User: The target is a DUF1830 domain-containing protein from an unclassified Leptolyngbya.

Target sequence: MTQILDVLPTRHPHQILCRYSNRSPNLQVVHIANIPHWYFERVVFPHDSLLFAAILGATLEIYGVEGITTLRADSIPCERLQMTPSD

Starting nanobody, numbered sequentially along the chain: QVQLQESGGGLVQPGGSLRLSCAASGLEGVVIRMSWYRQAPGKERELVATTSLISGKTQYADSVKGRFTISRDNAKNTVSLQMNSLKPEDTAVYYCNLQLIYRNELYDYWGQGTQVTVSS

Folding the sequences together gives this model.
């Protein structure tokens, strides 16, 4: 399985380490669309987690896949996904 | 059965242009992205360009930014790669790739490849 990775734009003084967990029984596609010149998209398997670095201010868009359609299931500011030491 | 058909490869001089196309057929489920990869002799296959059918965003390898453009036509299951200002370093077999989700499973499909040769 191939996932597309991108390098964050040059010089990001406010990067945060994030975790997103897919607590559904379905595959999800997640992406960040609000950061110019940055492509971030991943598939997250059921009950699995994704670790990623994001620029402060980024928003993670969550899409569920059902039949032949995708529906946006959620939109989460990445600040809400920031990992803590106890994670 | 999902099939990907590439076309548009060939021999071109440095500085020239080519347009690759990839037509997908036999699709079931939801296509999430279509991409172009390339592989030069003795090298590993590398991503050249991708377009998300979910977000509409595109991504390019640094080596082709500003020279290559990936696009979808209005029919959605055809993707093209416009390659301008071609260099000898662009010589490779170019492969179309498609990812889709069907019955809650992720699948990758690959075309047979089309040769691009940039040479005097």
């Amino acid at each position: 399985m191939t996932q597309i990775l991108d390098v964050l734009p040059t010089r990001h003084p406010h990067q945060i380490l994030c975790r997103y967990s897919n607590r559904s029984p379905n595959l999800q596609v997640v992406h960040i669309a609000n950061i110019p010149h940055w492509y971030f998209e991943r598939v997250v398997f059921p009950h699995d987690s994704l670790l990623f670095a994001a620029i402060l201010g980024a928003t993670l868009e969550i899409y569920g896949v059902e039949g032949i359609t995708t529906l946006r299931a959620d939109s989460i500011p990445c600040e809400r996904l920031q990992m803590t030491p106890s994670d | 059965q999902v099939q990907l058909q590439e076309s548009g490869g060939g021999l071109v001089q440095p500085g020239g242009s080519l347009r690759l196309s990839c037509a997908a057929s036999g699709l079931e489920g939801v296509v999430i992205r279509m991409s172009w990869y390339r592989q030069a002799p003795g090298k590993e296959r590398e991503l050249v360009a991708t377009t998300s059918l979910i977000s509409g965003k595109t991504q390019y390898a640094d080596s082709v930014k500003g020279r290559f453009t990936i696009s979808r036509d209005n029919a959605k299951n055809t993707v093209s790669l416009q390659m301008n200002s071609l260099k000898p370093e662009d010589t490779a077999v170019y492969y179309c790739n498609l990812q889709l989700i069907y019955r809650n499973e992720l699948y990758d499909y690959w075309g047979q490849g089309t040769q691009v040769t940039v040479s005097s």

Every structure and binding effect described here comes from computation, not experiment.

The first candidate is S52D+N104Y. Binder S52, in CDR2, rests on target Y39 and hydrogen-bonds to E41. Binder N104, in CDR3, touches target N26 and hydrogen-bonds to the backbone of P25 and L27. Is this predicted to bind better or worse than the start?

Reply: Far worse, by prediction, with no reliable bound pose. Aspartate may repel target E41, and tyrosine may forfeit the backbone bonds, but the two effects can't be separated.

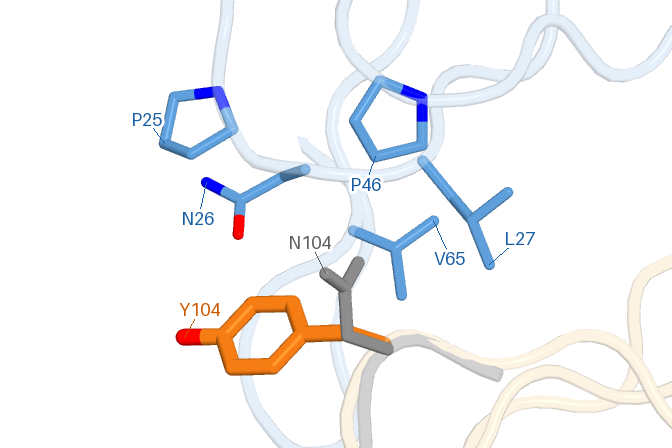
N104Y overlaid on the earlier pose, with the old side chain gray, the new one orange, and target P25, N26, L27, P46 and V65 blue. In every panel, a dashed line is a polar contact in that particular model; the text goes by what most predictions agree on, which may be fewer bonds.

User: What is the expected outcome of S35A+N104P? Binder S35, in CDR1, has no consistent target contact, while N104 makes those backbone bonds.

Reply: Greatly diminished binding is expected. No convincing complex emerges. Proline lacks the side-chain amide and constrains the loop, a plausible cause, though S35A may contribute.

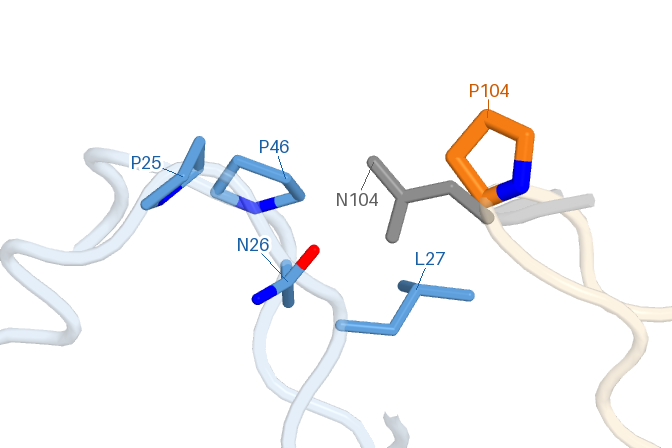
N104P beside target P25, N26, L27 and P46.

User: Is I32D+Q99T expected to be affinity-enhancing or affinity-reducing? Binder I32, in CDR1, lies against target V29, and binder Q99, in CDR3, hydrogen-bonds to target T2's backbone.

Reply: Expected to be strongly reducing. The placement is uncertain. Burying a charge against valine is probably costly, and the shorter threonine may not reach target T2.

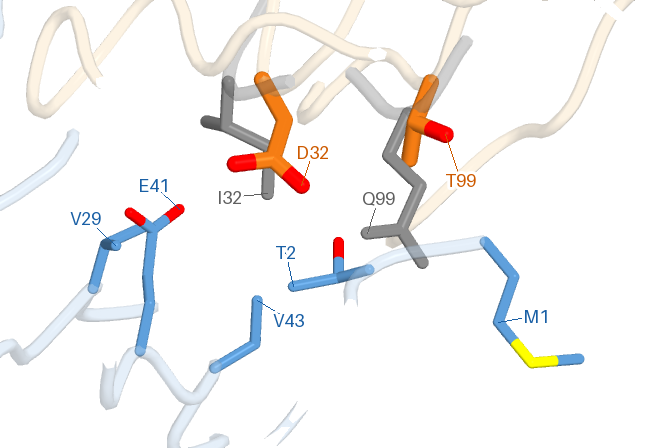
I32D+Q99T with target T2, V29, E41 and V43.

User: Is E105R an improvement? Binder E105, in CDR3, only grazes target L27.

Reply: No, it's predicted to be on par, so the start remains the incumbent. Arginine also just brushes target L27, suggesting that charge matters little at this peripheral position.

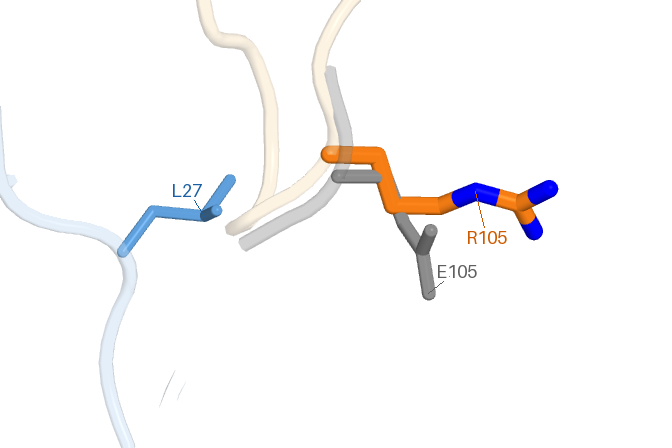
E105R near target L27.

User: V30I+K57Y+D108P: good idea or bad? Binder V30, in CDR1, nestles among target V65, I68, T69 and T70. Binder K57, in CDR2, touches target A33 and Y39 and hydrogen-bonds to the backbone of A33, I35 and W38. Binder D108, in CDR3, skims target M1 and T2.

Reply: Bad idea; predicted binding drops, and no dependable pose remains. Losing lysine's bonds or stiffening CDR3 with proline could be responsible.

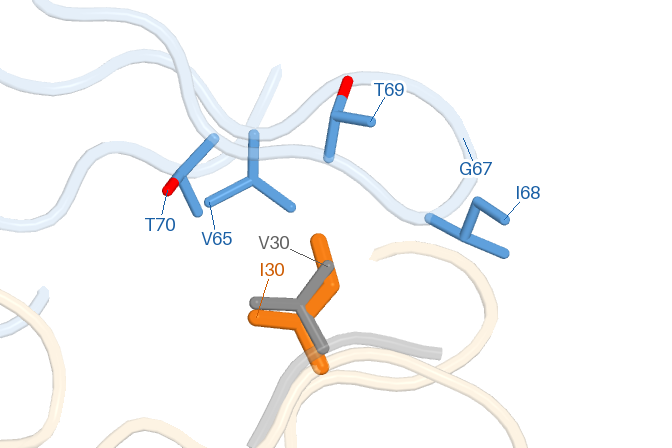
V30I among target V65, I68, T69 and T70.

User: Is G29Y+S55L predicted to bind better or worse? Binder G29, in CDR1, lightly contacts target G67 and I68, and binder S55, in CDR2, sits against target H31.

Reply: Worse than the incumbent, as modelled. The tyrosine grazes target I68, and the leucine still meets H31. However, binder T50 and S52 lose target Y39, and binder K57 loses its bond to target A33. The added bulk may displace CDR2.

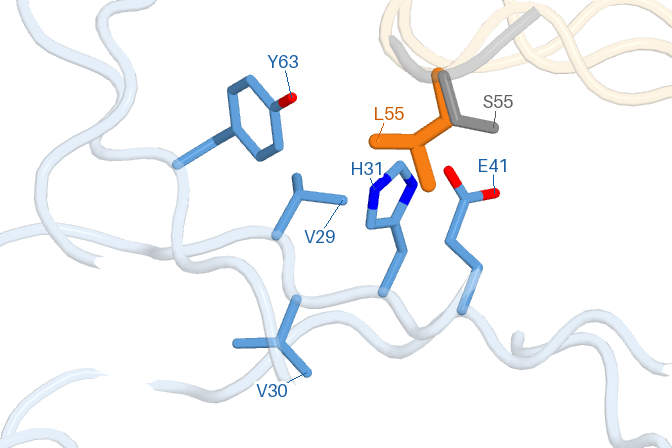
S55L with target V29, H31, E41 and Y63.

User: What should I expect from V30W+T58L+D108H? Binder V30 occupies the patch around target I68. Binder T58, in CDR2, only brushes target Y39, as binder D108 does target M1 and T2.

Reply: Much weaker predicted binding. The nanobody finds no clear placement. Tryptophan may be too large for valine's space, although it isn't tested alone.

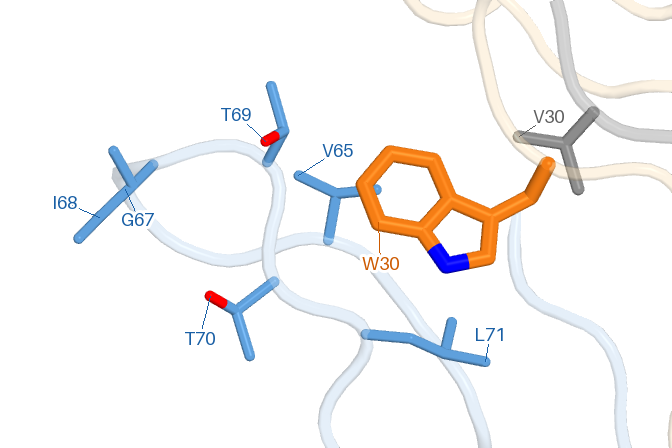
V30W with target V65, I68, T69, T70 and L71.

User: Is N104D expected to be enhancing or reducing? It replaces the binder amide that bonds to the backbone of target P25 and L27.

Reply: Expected to be reducing. Aspartate touches and hydrogen-bonds to target N26, but both backbone bonds disappear. It has nearly asparagine's shape without the donor group, so this site probably needs a hydrogen-bond donor.

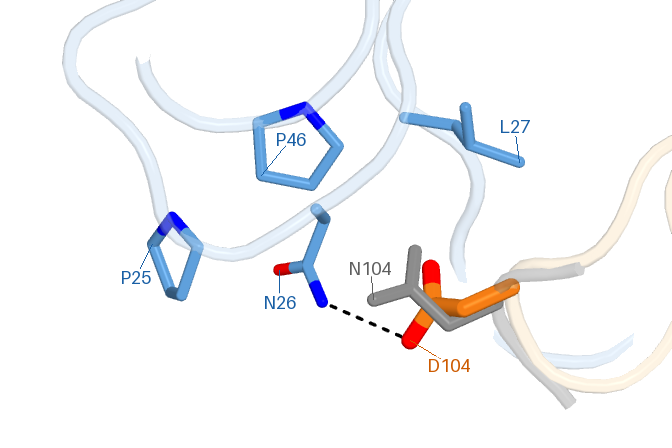
N104D beside target P25, N26, L27 and P46.

User: Does S52L+L106F+D108S improve on the incumbent? Binder S52 bonds to target E41, binder L106 in CDR3 leans on target M1 and V43, and binder D108 skims the target's N-terminus.

Reply: No, it's a large predicted step backward, without a trustworthy pose. Leucine can't hydrogen-bond to target E41, and phenylalanine may crowd V43; either could explain it.

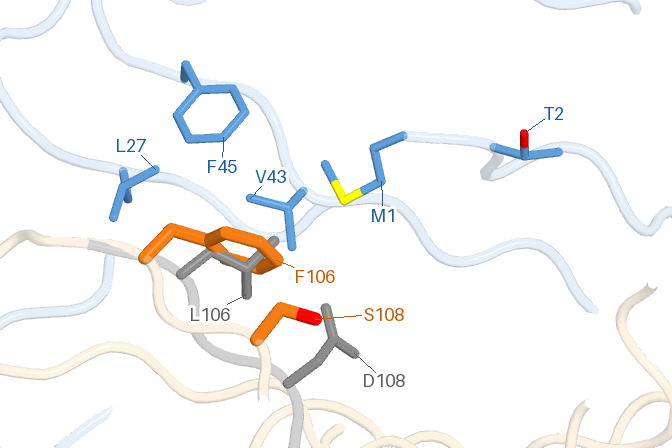
L106F+D108S with target M1, T2, V43 and F45.

User: T58K+I101R+E105K: good or bad for predicted binding? Binder I101, in CDR3, presses against target L27 and V65. Binder T58 and E105 hardly reach target Y39 and L27, respectively.

Reply: Bad; computed binding drops sharply, and the pose is unresolved. A charge between two hydrophobic target residues is my main suspect, especially since binder position 105 tolerates arginine.

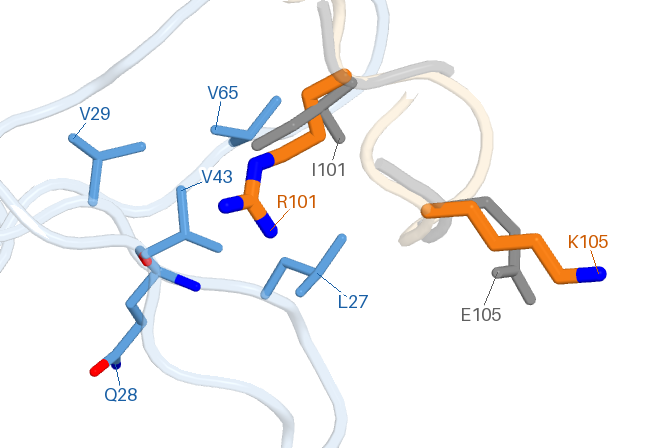
I101R+E105K overlaid on the earlier pose, with target L27, V29, V43 and V65.

User: Is T58S+Q99Y+I101R expected to bind better or worse? Binder T58 grazes target Y39, binder Q99 bonds to target T2, and binder I101 meets target L27 and V65.

Reply: Far worse in the prediction, again with no credible complex. The recurrence of I101R supports that suspicion, though a bulky tyrosine could also hurt.

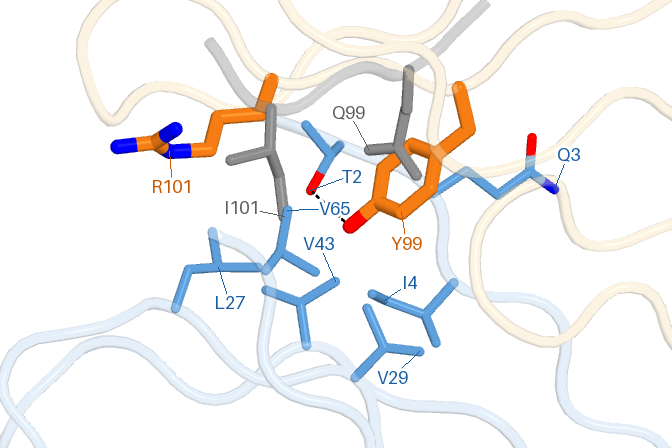
I101R+Q99Y with target T2, L27, V29 and V65.

User: What is the expected outcome of G29F+S52R? Binder G29 skims target G67 and I68, while binder S52 contacts target Y39 and E41.

Reply: Diminished binding is expected. Phenylalanine still only skims that loop, and arginine lies against target E41 without a salt bridge. Binder I54 gains target V29, but binder R33 loses its salt bridge to target E41, and binder T50 and S55 lose target Y39 and H31, respectively. The losses seem to outweigh the gain.

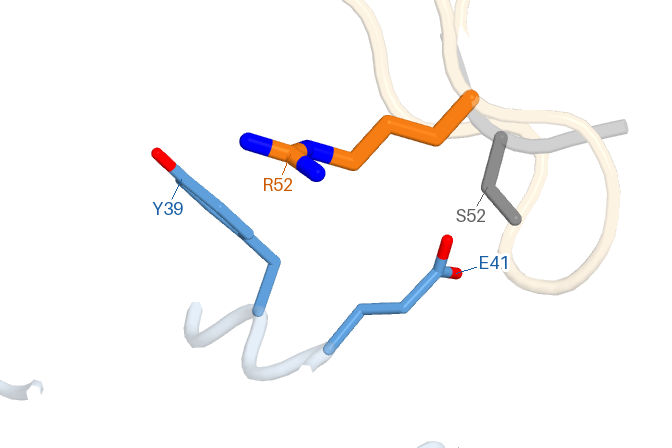
S52R beside target Y39 and E41.

User: Is V30I alone expected to be enhancing or reducing? The binder's valine touches target V65, I68, T69 and T70.

Reply: Expected to be neither. Isoleucine keeps target T69 and T70 and exchanges V65 and I68 for L71, apparently an even trade. This points to K57Y, D108P or the combination as the trouble in V30I+K57Y+D108P.

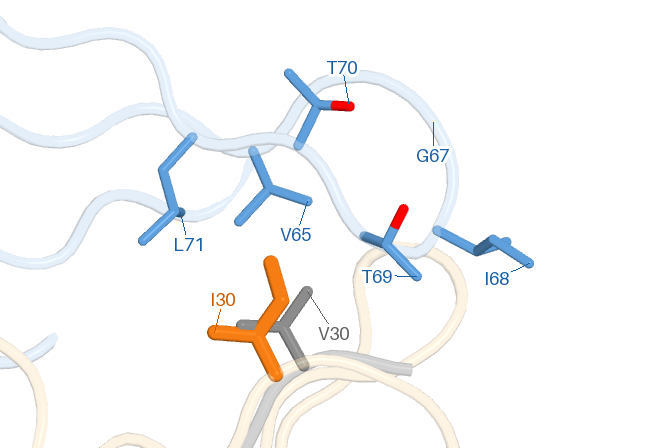
V30I with target V65, I68, T69, T70 and L71.

User: Is Q59S+D108L an improvement? Binder Q59, in CDR2, hydrogen-bonds to target L5's backbone and touches D6 and Y39. Binder D108 is marginally in contact with target M1 and T2.

Reply: No, predicted binding is level, and the start is still the incumbent. Serine keeps target Y39 and hydrogen-bonds to D6, perhaps compensating for the lost bond. Leucine makes no lasting contact.

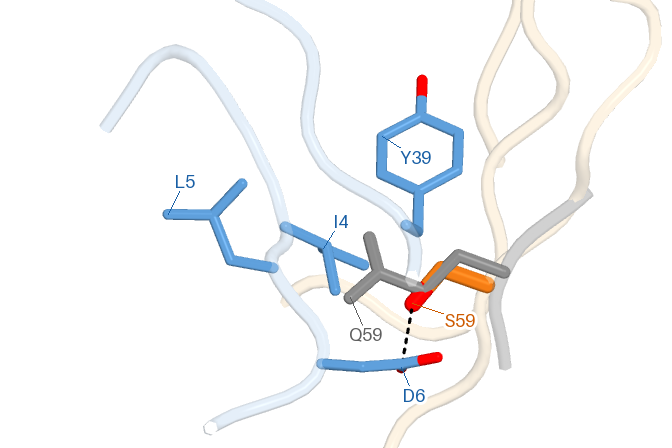
Q59S with target I4, L5, D6 and Y39.

User: S52R by itself: good idea or bad? The binder's serine rests on target Y39 and bonds to E41.

Reply: Good idea; predicted affinity rises, and this becomes the incumbent. Arginine lies against target Y39 and E41, taking over the E41 salt bridge from binder R33. Binder I54 gains target V29, and binder S55 leaves target H31 to touch and hydrogen-bond to Y39, which binder T50 loses. Pairing with the acid while covering the ring probably helps. The contrast with G29F+S52R implicates the phenylalanine there.

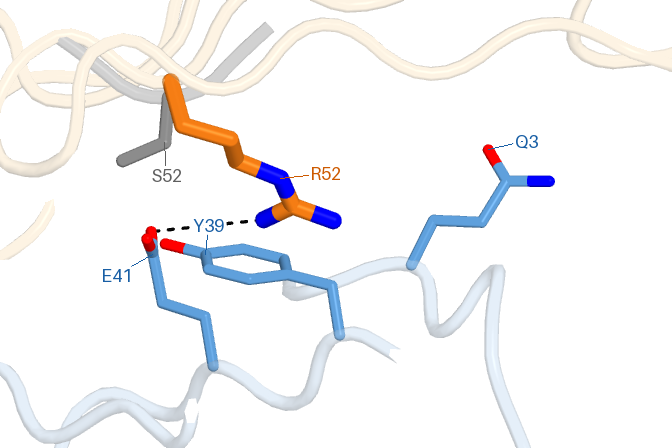
S52R with target Q3, Y39 and E41.

User: Is R52K+N104E predicted to bind better or worse than this incumbent? Binder R52 pairs with target E41, and binder N104 holds the backbone of target P25 and L27.

Reply: Far worse, as computed, with no settled pose. Glutamate, like aspartate, lacks asparagine's donor, which may account for much of the drop. Lysine's own effect is unknown.

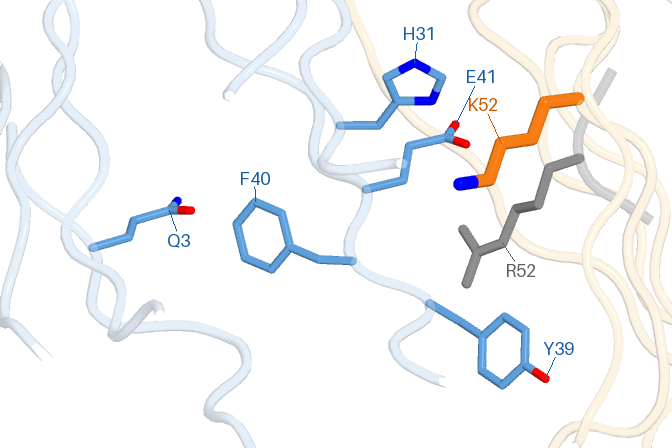
R52K with target H31, Y39 and E41.

User: What do you expect from G29M+I101K? Binder G29 sits at the edge of target G67 and I68, and binder I101 against target L27 and V65.

Reply: A severe loss of predicted binding, and the complex can't be placed reliably. Every candidate with a positive charge at binder 101 has fared badly, consistent with a hydrophobic site, though replacing the glycine may also cost something.

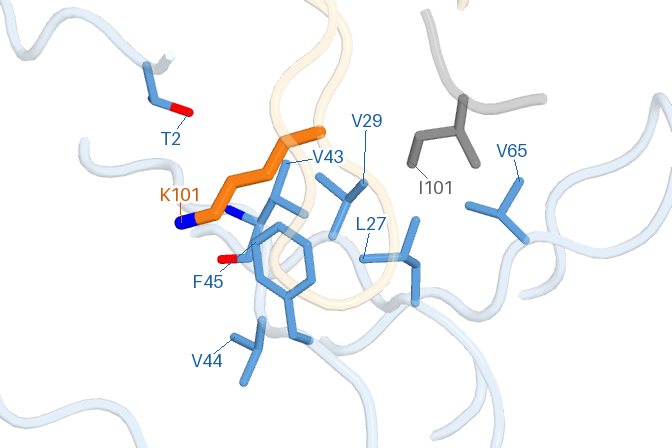
I101K overlaid on the earlier pose, with target L27, V29, V43 and V65.

User: Is R52H+K57H+I101V expected to be enhancing or reducing? Binder R52 engages target Y39 and E41, binder K57 now just rests on target Y39, and binder I101 touches target L27 and V65.

Reply: Expected to be enhancing, so all three substitutions carry forward. Both histidines touch target Y39, and binder H52 contacts target E41 with a hydrogen bond replacing the salt bridge. Valine keeps target L27 and V65. Binder S55 regains target H31, and binder N104 adds target P46. More compact side chains may let the loops settle closer, but no single substitution can take the credit.

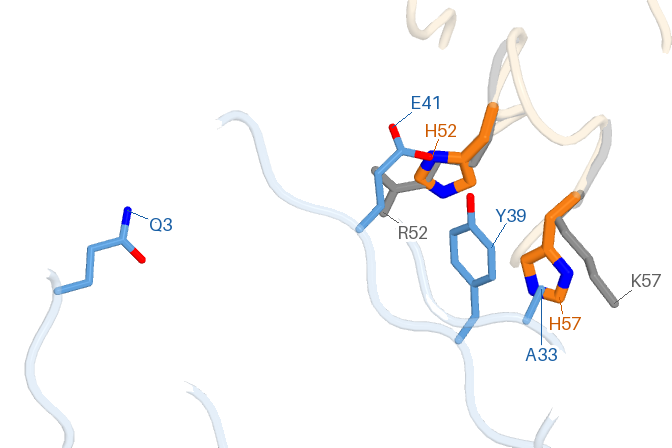
R52H+K57H with target Q3, A33, Y39 and E41.

User: Is L53V+E105N an improvement on that? Binder L53, in CDR2, has no persistent target contact, and binder E105 only brushes target L27 and F45.

Reply: Yes, a predicted improvement, and both are kept. Valine makes no stable contact either, and asparagine brushes the same residues, so the contacts don't explain the gain.

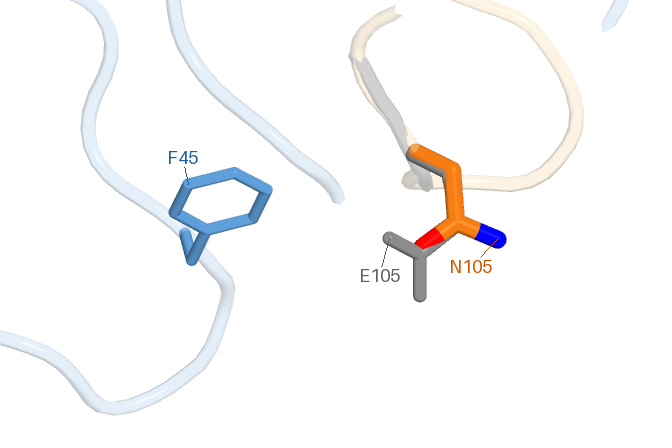
E105N near target F45.

User: Which design is best overall, and what does this target want?

Reply: The best carries S52H+L53V+K57H+I101V+E105N. It is predicted to bind far better than the start, with a confidently modelled interface.

Final sequence: QVQLQESGGGLVQPGGSLRLSCAASGLEGVVIRMSWYRQAPGKERELVATTHVISGHTQYADSVKGRFTISRDNAKNTVSLQMNSLKPEDTAVYYCNLQLVYRNNLYDYWGQGTQVTVSS

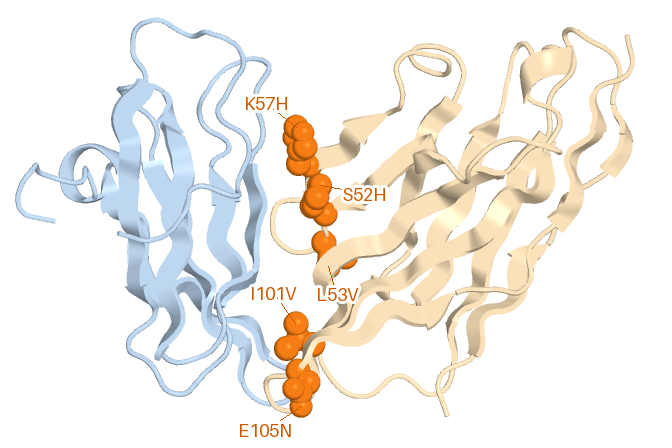
The whole final complex, with the target pale blue, the binder pale orange, and side chains that differ from the start as orange spheres.

The predictions favor modest aliphatic side chains against the target's hydrophobic surface. Binder V101 meets target L27 and V65, binder V30 meets target V65, I68 and T69, binder I32 and I54 share target V29, and binder L106 covers target V43. Valine or isoleucine suits binder positions 30 and 101.

They also favor two polar anchors. Binder 104 is best left as asparagine, bonding to the backbone of target P25 and L27. Binder 52 does well with histidine or arginine, which touch target Y39 while bonding to E41, with binder S55 and H57 also contacting that tyrosine.

The clearest thing to avoid is an acid at binder 104. Candidates with several substitutions also argue, less directly, against positive charge at binder 101, aspartate at 32, aspartate or leucine at 52, and large side chains at 29 or 30.